How does a binder grip a surface where greasy side chains lie among positive charges and exposed loop backbone? Covering the greasy parts means displacing water, and any polar group buried along the way needs a new partner. That is the problem this site on a Bacteroidota acylphosphatase poses for a nanobody. All structures and binding effects described here are inferred by computation, and none has been measured.

The target sequence is: MKAVKISVRGKVQGVFFRASAKHQAKSLSLVGWCRNEADGSVLINIEGKEQDVNDFIDWCSLGPELSKVEEVMVELIPVTQGFEDFEIRR

The starting nanobody is: QVQLQESGGGLVQAGGSLRLSCAASGSDLSDFEVGWYRQAPGKQRELVAVIDGDMEAYADSVKGRFTISRDNAKNTVYLQMDSLRPEDTAVYYCNAFDLGDPDYEYWGQGTQVTVSS

Numbering is sequential along each chain, with no antibody scheme. Substituted residues belong to the binder and the residues they touch to the target. Each step is made on the running best and compared with it.

What does D52N do? The binder's Asp52, in CDR2, lies against the target's Gly14 and forms a salt bridge with Arg18. The substitution is computed to be strongly unfavorable, and no reliable binding pose emerges. Asparagine has nearly the same shape but no charge, so the pairing with Arg18 probably matters.

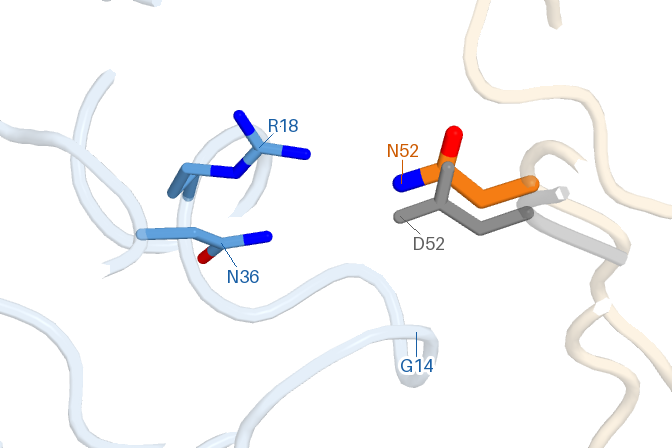
D52N beside the target's Gly14, Arg18 and Asn36, with the old side chain gray, the new one orange and target residues blue. These views use one predicted model apiece and draw its polar contacts as dashes; some don't hold up in repeat predictions, and the text doesn't count them.

How does E33I fare? Glu33, in CDR1, rests on the target's Phe16 and also pairs with Arg18. The computed effect is neutral, and the starting design stays. Isoleucine keeps the Phe16 contact without the salt bridge, while the binder's Phe97 gains Lys22 and Ile88 and its Ala57 moves from Leu66 to Val15. The added packing may offset the lost charge pair.

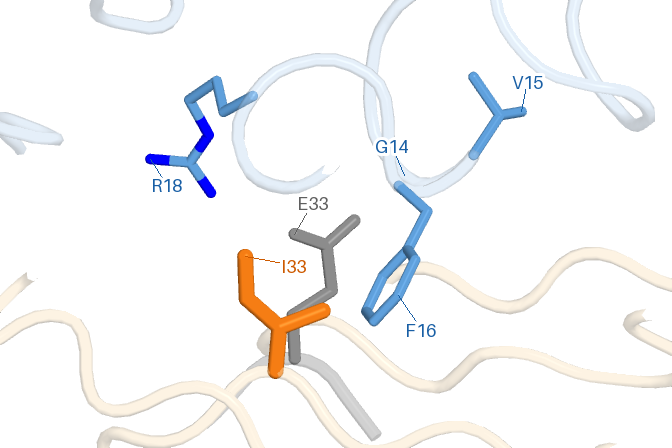
E33I with the target's Val15, Phe16 and Arg18.

What happens with F97S? The CDR3 ring of Phe97 sits against the target's Phe16 and Ala19. This step is computed to be unfavorable, leaving the pose uncertain. A small, polar serine presumably cannot cover that hydrophobic patch.

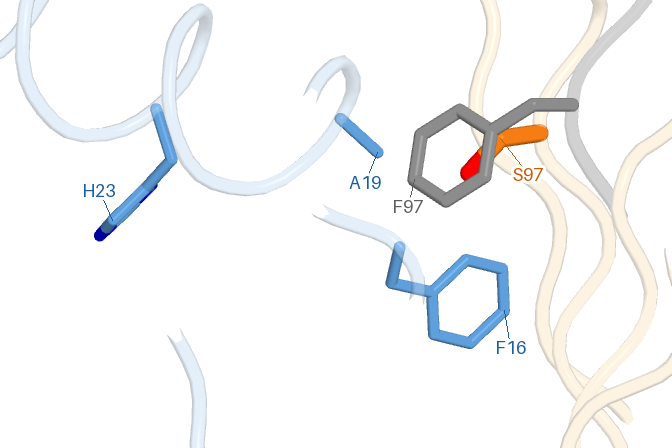
F97S with the target's Phe16, Ala19 and His23.

And L99Y? Leu99, also in CDR3, touches only the target's Ile88. The substitution is computed to be favorable and enters the running best. Tyrosine keeps Ile88 and reaches Arg18 and Arg90, while the binder's Glu33 gains a hydrogen bond to the Val15 backbone. A broad ring likely suits the flat ends and long stems of the arginines.

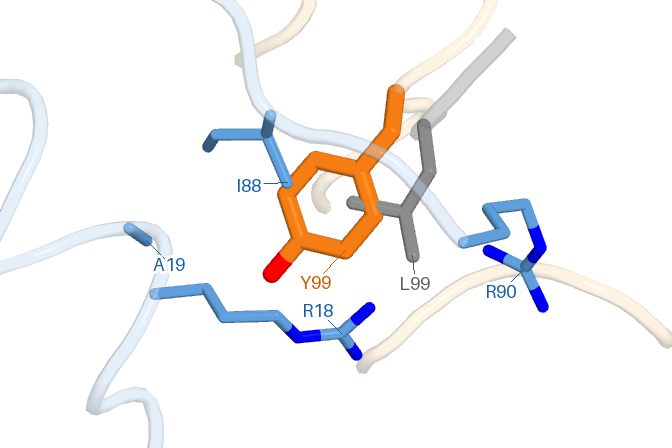
L99Y with the target's Arg18, Ile88 and Arg90.

What comes of D54E/Y104E? Asp54 in CDR2 has no lasting contact, while Tyr104 in CDR3 leans on the target's Lys22 and hydrogen-bonds to His23. Together they are computed to be unfavorable. Glu54 still finds no partner and Glu104 only grazes Lys22. Losing the tyrosine's contacts is a plausible cause, though neither substitution is tested alone.

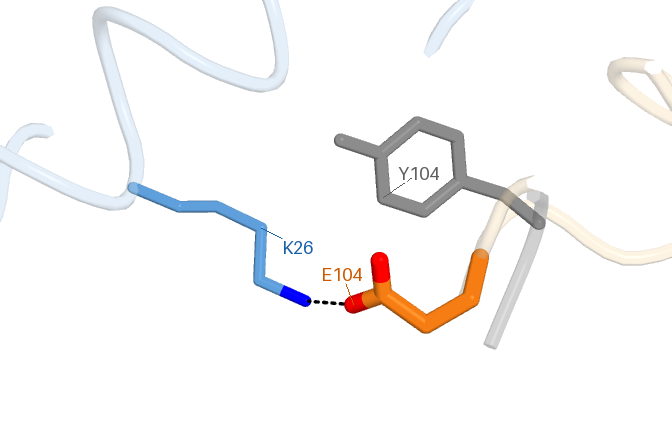
Y104E near the target's Lys26, with the old binder laid onto the new pose.

Does A59S change anything? Ala59, in CDR2, just brushes the target's Leu66. The step is computed to be neutral and is not kept. Serine makes the same faint contact, apparently with no use for its hydroxyl.

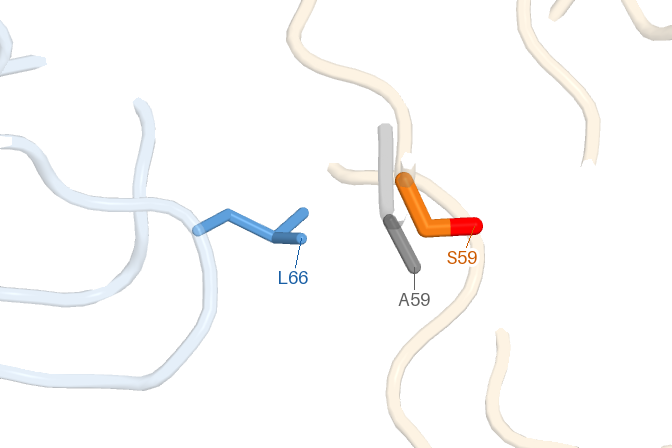
A59S beside the target's Leu66.

Where does M55I/Y104L lead? Met55 in CDR2 lies along the target's Gln13 and Gly14, and Tyr104 meets Lys22 and His23. The computed result is unfavorable. Isoleucine preserves the methionine's contacts, but Leu104 loses steady touch with the target. Although the binder's Asp103 gains a salt bridge to Lys26, suspicion again falls on removing the tyrosine, without proof.

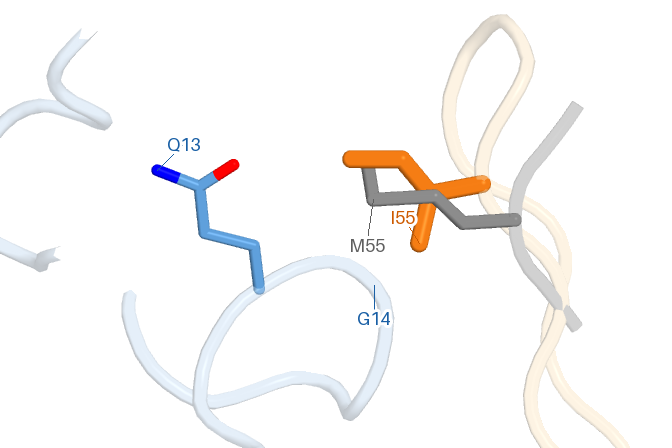
M55I with the target's Gln13 and Gly14.

What about D31R/Y99K? Asp31 in CDR1 has a backbone hydrogen bond with the target's Arg90, and Tyr99 contacts Arg18, Ile88 and Arg90. This pair is computed to be strongly unfavorable, with no dependable pose. Both substitutions put positive charge near target arginines, so repulsion is likely, compounded perhaps by loss of the ring.

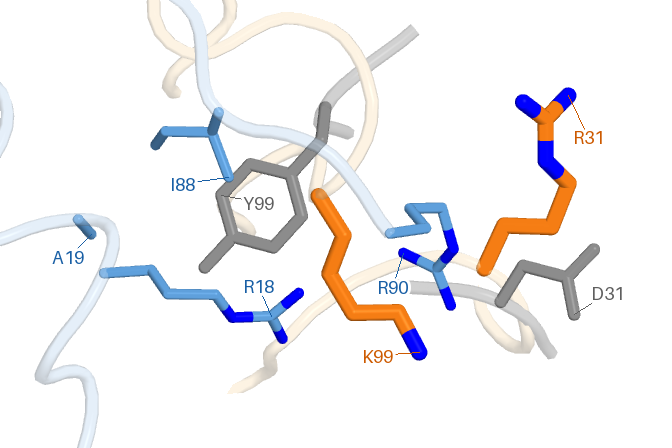
D31R/Y99K laid onto the earlier design's pose, with the target's Arg18, Ile88 and Arg90.

How does A59R/Y99F compare? Ala59 skims the target's Leu66, while Tyr99 spans Arg18, Ile88 and Arg90. The effect is computed to be neutral, so both old residues remain. Arg59 forms a salt bridge with Glu65, and Phe99 covers Arg18, Ala19 and Ile88, but the binder's Glu33 loses its bond to Val15. The ring may matter more than the hydroxyl, or a gain may be masking a loss.

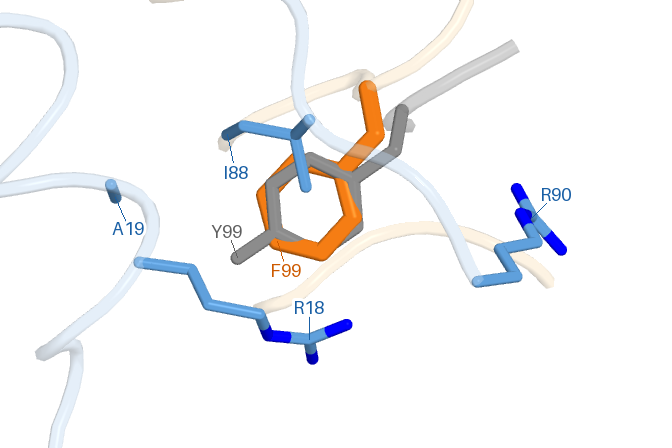
Y99F with the target's Arg18, Ala19, Ile88 and Arg90.

What follows from D52E/A57S? Asp52 meets the target's Gly14 and Arg18, and Ala57, also in CDR2, rests on Leu66. The pair is computed to be favorable, and both substitutions are carried forward. Glu52 retains the salt bridge and adds hydrogen bonds to Asn36 and the Gly14 backbone. Ser57 stays on Leu66 and bonds to Lys11 and that same backbone. The longer acid and the new hydroxyl seem to satisfy polar groups previously out of reach.

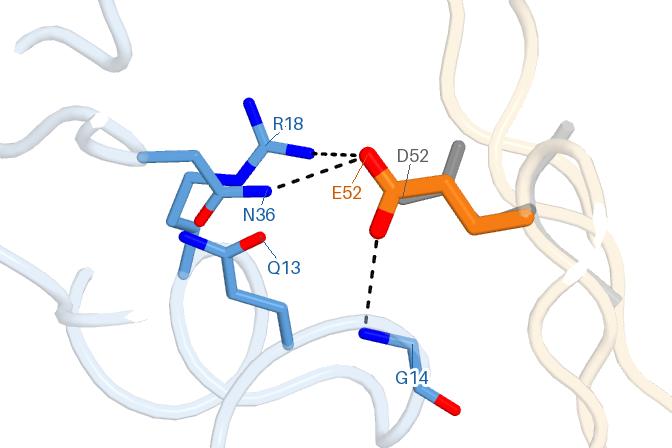
D52E with the target's Gly14, Arg18 and Asn36.

What is the effect of F97V/Y104P? Phe97 covers the target's Phe16 and Ala19, and Tyr104 now lies on Lys22 and Ile88. Computation rates the step unfavorable. Valine reaches the same partners, while proline keeps only Lys22. Smaller side chains probably bury less surface, but the cost cannot be divided between them.

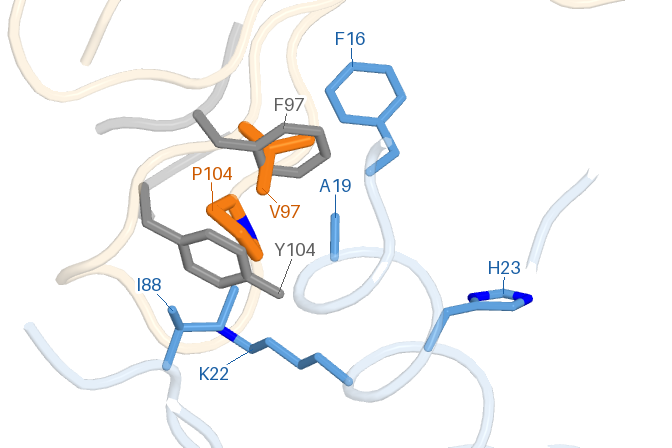
F97V/Y104P with the target's Phe16, Ala19, Lys22 and Ile88.

How does the interface respond to G35Y/E52N? Gly35 in CDR1 scarcely touches the target's Phe16, and Glu52 links Gly14, Arg18 and Asn36. The response is computed to be strongly unfavorable, and the pose becomes unreliable. Position 52 again loses its charge, and a tyrosine at 35 may also crowd Phe16.

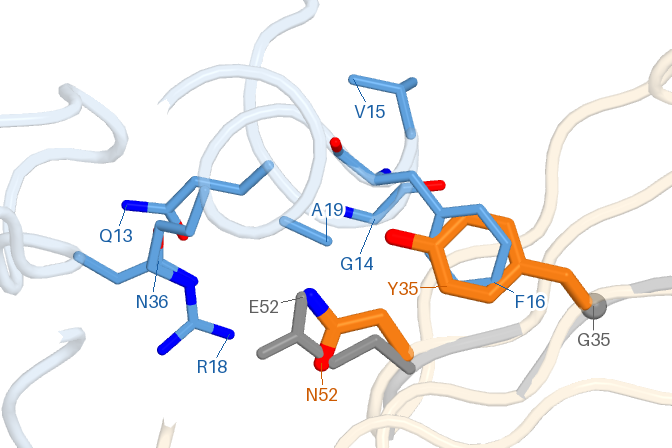
G35Y/E52N laid onto the earlier design's pose, with the target's Gly14, Phe16, Arg18 and Asn36.

What does E52Y/S57R bring? Glu52 bonds to the target's Gly14, Arg18 and Asn36, while Ser57 contacts Lys11, Gly14 and Leu66. The computed change is strongly unfavorable, with no trustworthy pose. Arg18 loses an acidic partner, and an arginine near Lys11 could add repulsion. Either bulky side chain might also fit poorly against the loop.

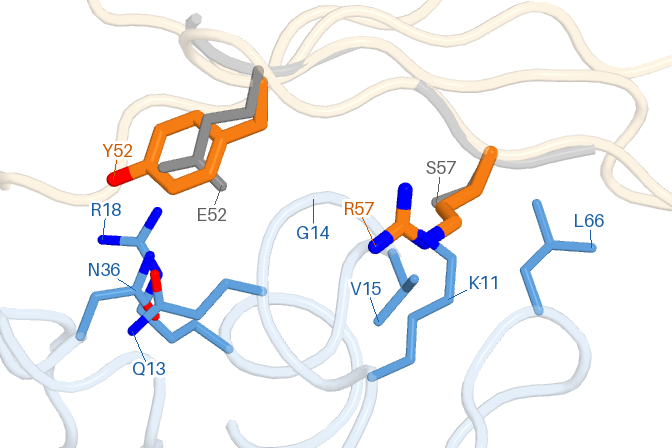
E52Y/S57R laid onto the earlier design's pose, with the target's Lys11, Gly14, Arg18 and Leu66.

And G35N/Y58F? Gly35 and the CDR2 residue Tyr58 make only glancing contact, with the target's Phe16 and Leu66 respectively. These substitutions are computed to be strongly unfavorable, and no convincing pose is found. Such faint contacts do not explain the result. Position 35 may lack room for a side chain, but it is never varied alone.

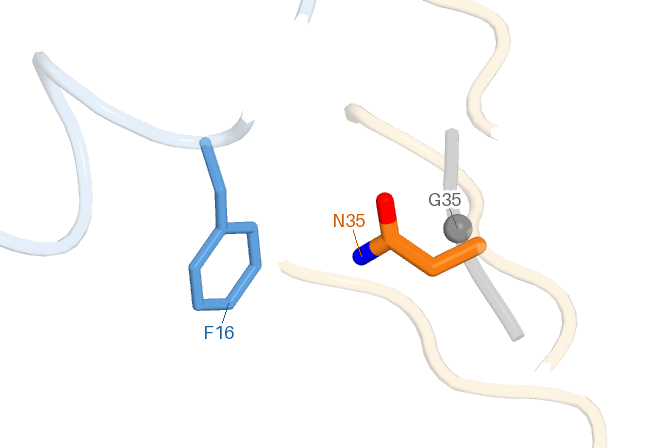
G35N beside the target's Phe16.

What happens under V50A/Y99S? Val50 in CDR2 fits against the target's Gly14, Val15 and Phe16, and Tyr99 against Arg18 and Ile88. Strongly unfavorable is the computed verdict. Ala50 keeps only Phe16 and Ser99 only Ile88. The pose shifts, and the binder's Glu33 and Ser57 lose hydrogen bonds, suggesting that the larger side chains help hold the polar contacts in register.

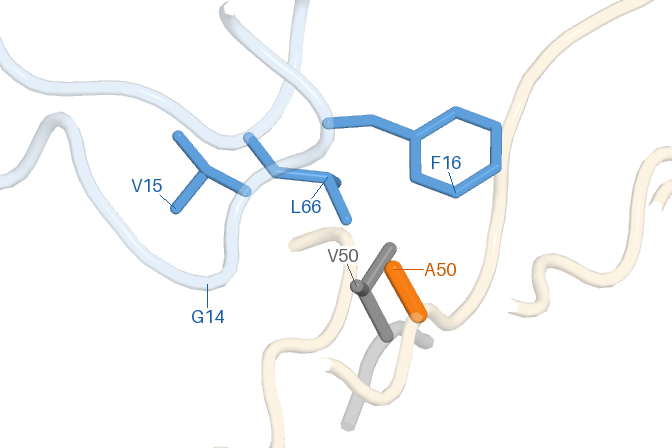
V50A with the target's Gly14, Val15 and Phe16.

How does E56T/D98E turn out? Glu56 in CDR2 grazes the target's Lys11, and Asp98 in CDR3 has no steady partner. The step is computed to be favorable, and both substitutions join the running best. Thr56 makes a backbone hydrogen bond with Lys11 as Ser57 lets go of it, while Glu98 remains unengaged. The binder's Tyr99 trades packing on Arg18 and Ile88 for packing on Arg90 and a backbone hydrogen bond with Arg18, and its Gly100 bonds backbone to backbone with Ala19. The benefit may come indirectly, from a reseated CDR3.

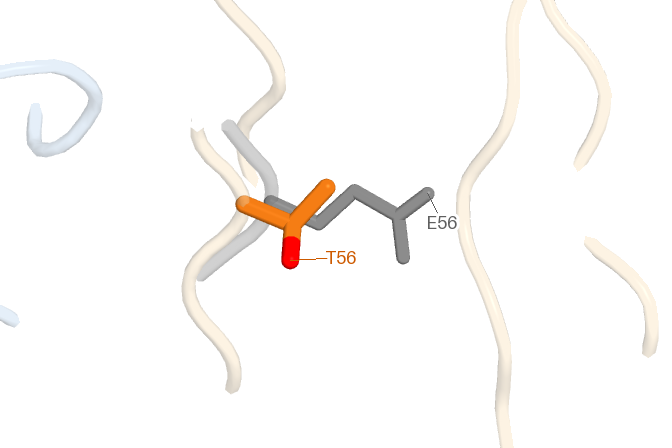
E56T, with no target residue close enough to be drawn.

What does the reversal E52D show? Glu52 holds the target's Gly14, Arg18 and Asn36. On its own, this substitution is computed to be unfavorable. Aspartate keeps just the salt bridge, and CDR3 loses its backbone bonds with Arg18 and Ala19 and the pairing of its Asp101 with Lys22. Reach therefore appears to count alongside charge at position 52.

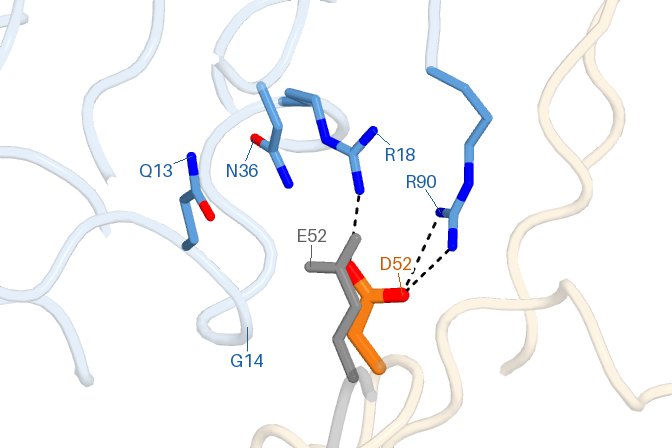
E52D with the target's Gly14, Arg18 and Asn36.

What results from G100E/D101Y? In CDR3, Gly100 bonds to the backbone of the target's Ala19, while Asp101 pairs with Lys22 and rests on Ile88. The combination is computed to be strongly unfavorable. Glu100 merely brushes Ile88 and Tyr101 merely brushes Lys22, while the binder's Pro102 leaves Ala19 and Lys22. The loop probably needs glycine's compactness, the salt bridge or both to lie against this helix.

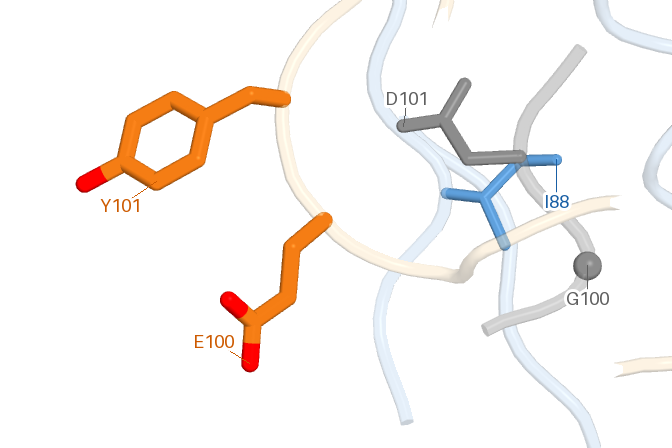
G100E/D101Y near the target's Ile88, with the old binder laid onto the new pose.

The best design overall carries D52E/E56T/A57S/D98E/L99Y. It is computed to be far more favorable than the start, with a confidently predicted interface.

Its sequence is: QVQLQESGGGLVQAGGSLRLSCAASGSDLSDFEVGWYRQAPGKQRELVAVIEGDMTSYADSVKGRFTISRDNAKNTVYLQMDSLRPEDTAVYYCNAFEYGDPDYEYWGQGTQVTVSS

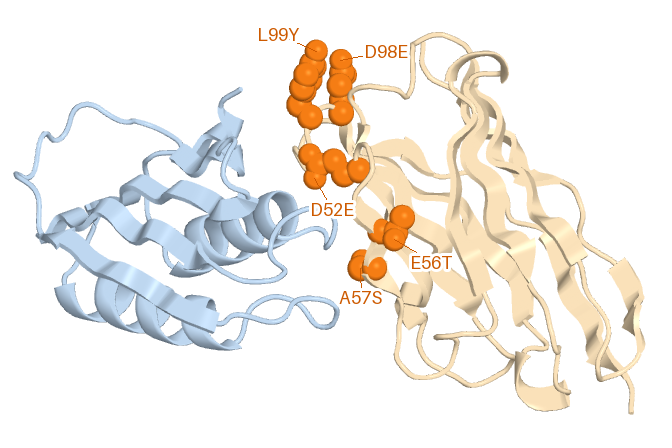
The final complex, with the target pale blue, the binder pale orange and side chains that differ from the start as orange spheres.

For this target, the predictions favor a hydrophobic cradle around its Phe16, built from the binder's Tyr37, Leu47, Val50 and Phe97, with glycine left at 35. They favor an acid at 52, preferably glutamate, which pairs with the target's Arg18 and also reaches Gly14 and Asn36. The binder's Thr56 and Ser57 supply small polar residues along the neighboring loop. In CDR3, the preferred arrangement is an aromatic ring at 99 by the target's arginines, glycine at 100 against Ala19, and aspartates at 101 and 103 facing Lys22 and Lys26. Tyr104 seems worth keeping, though it is only ever changed in pairs. Positions 33 and 59 look more tolerant. The predictions weigh against neutralizing position 52, shrinking the hydrophobic and aromatic side chains, and bringing positive charge toward the target's arginines.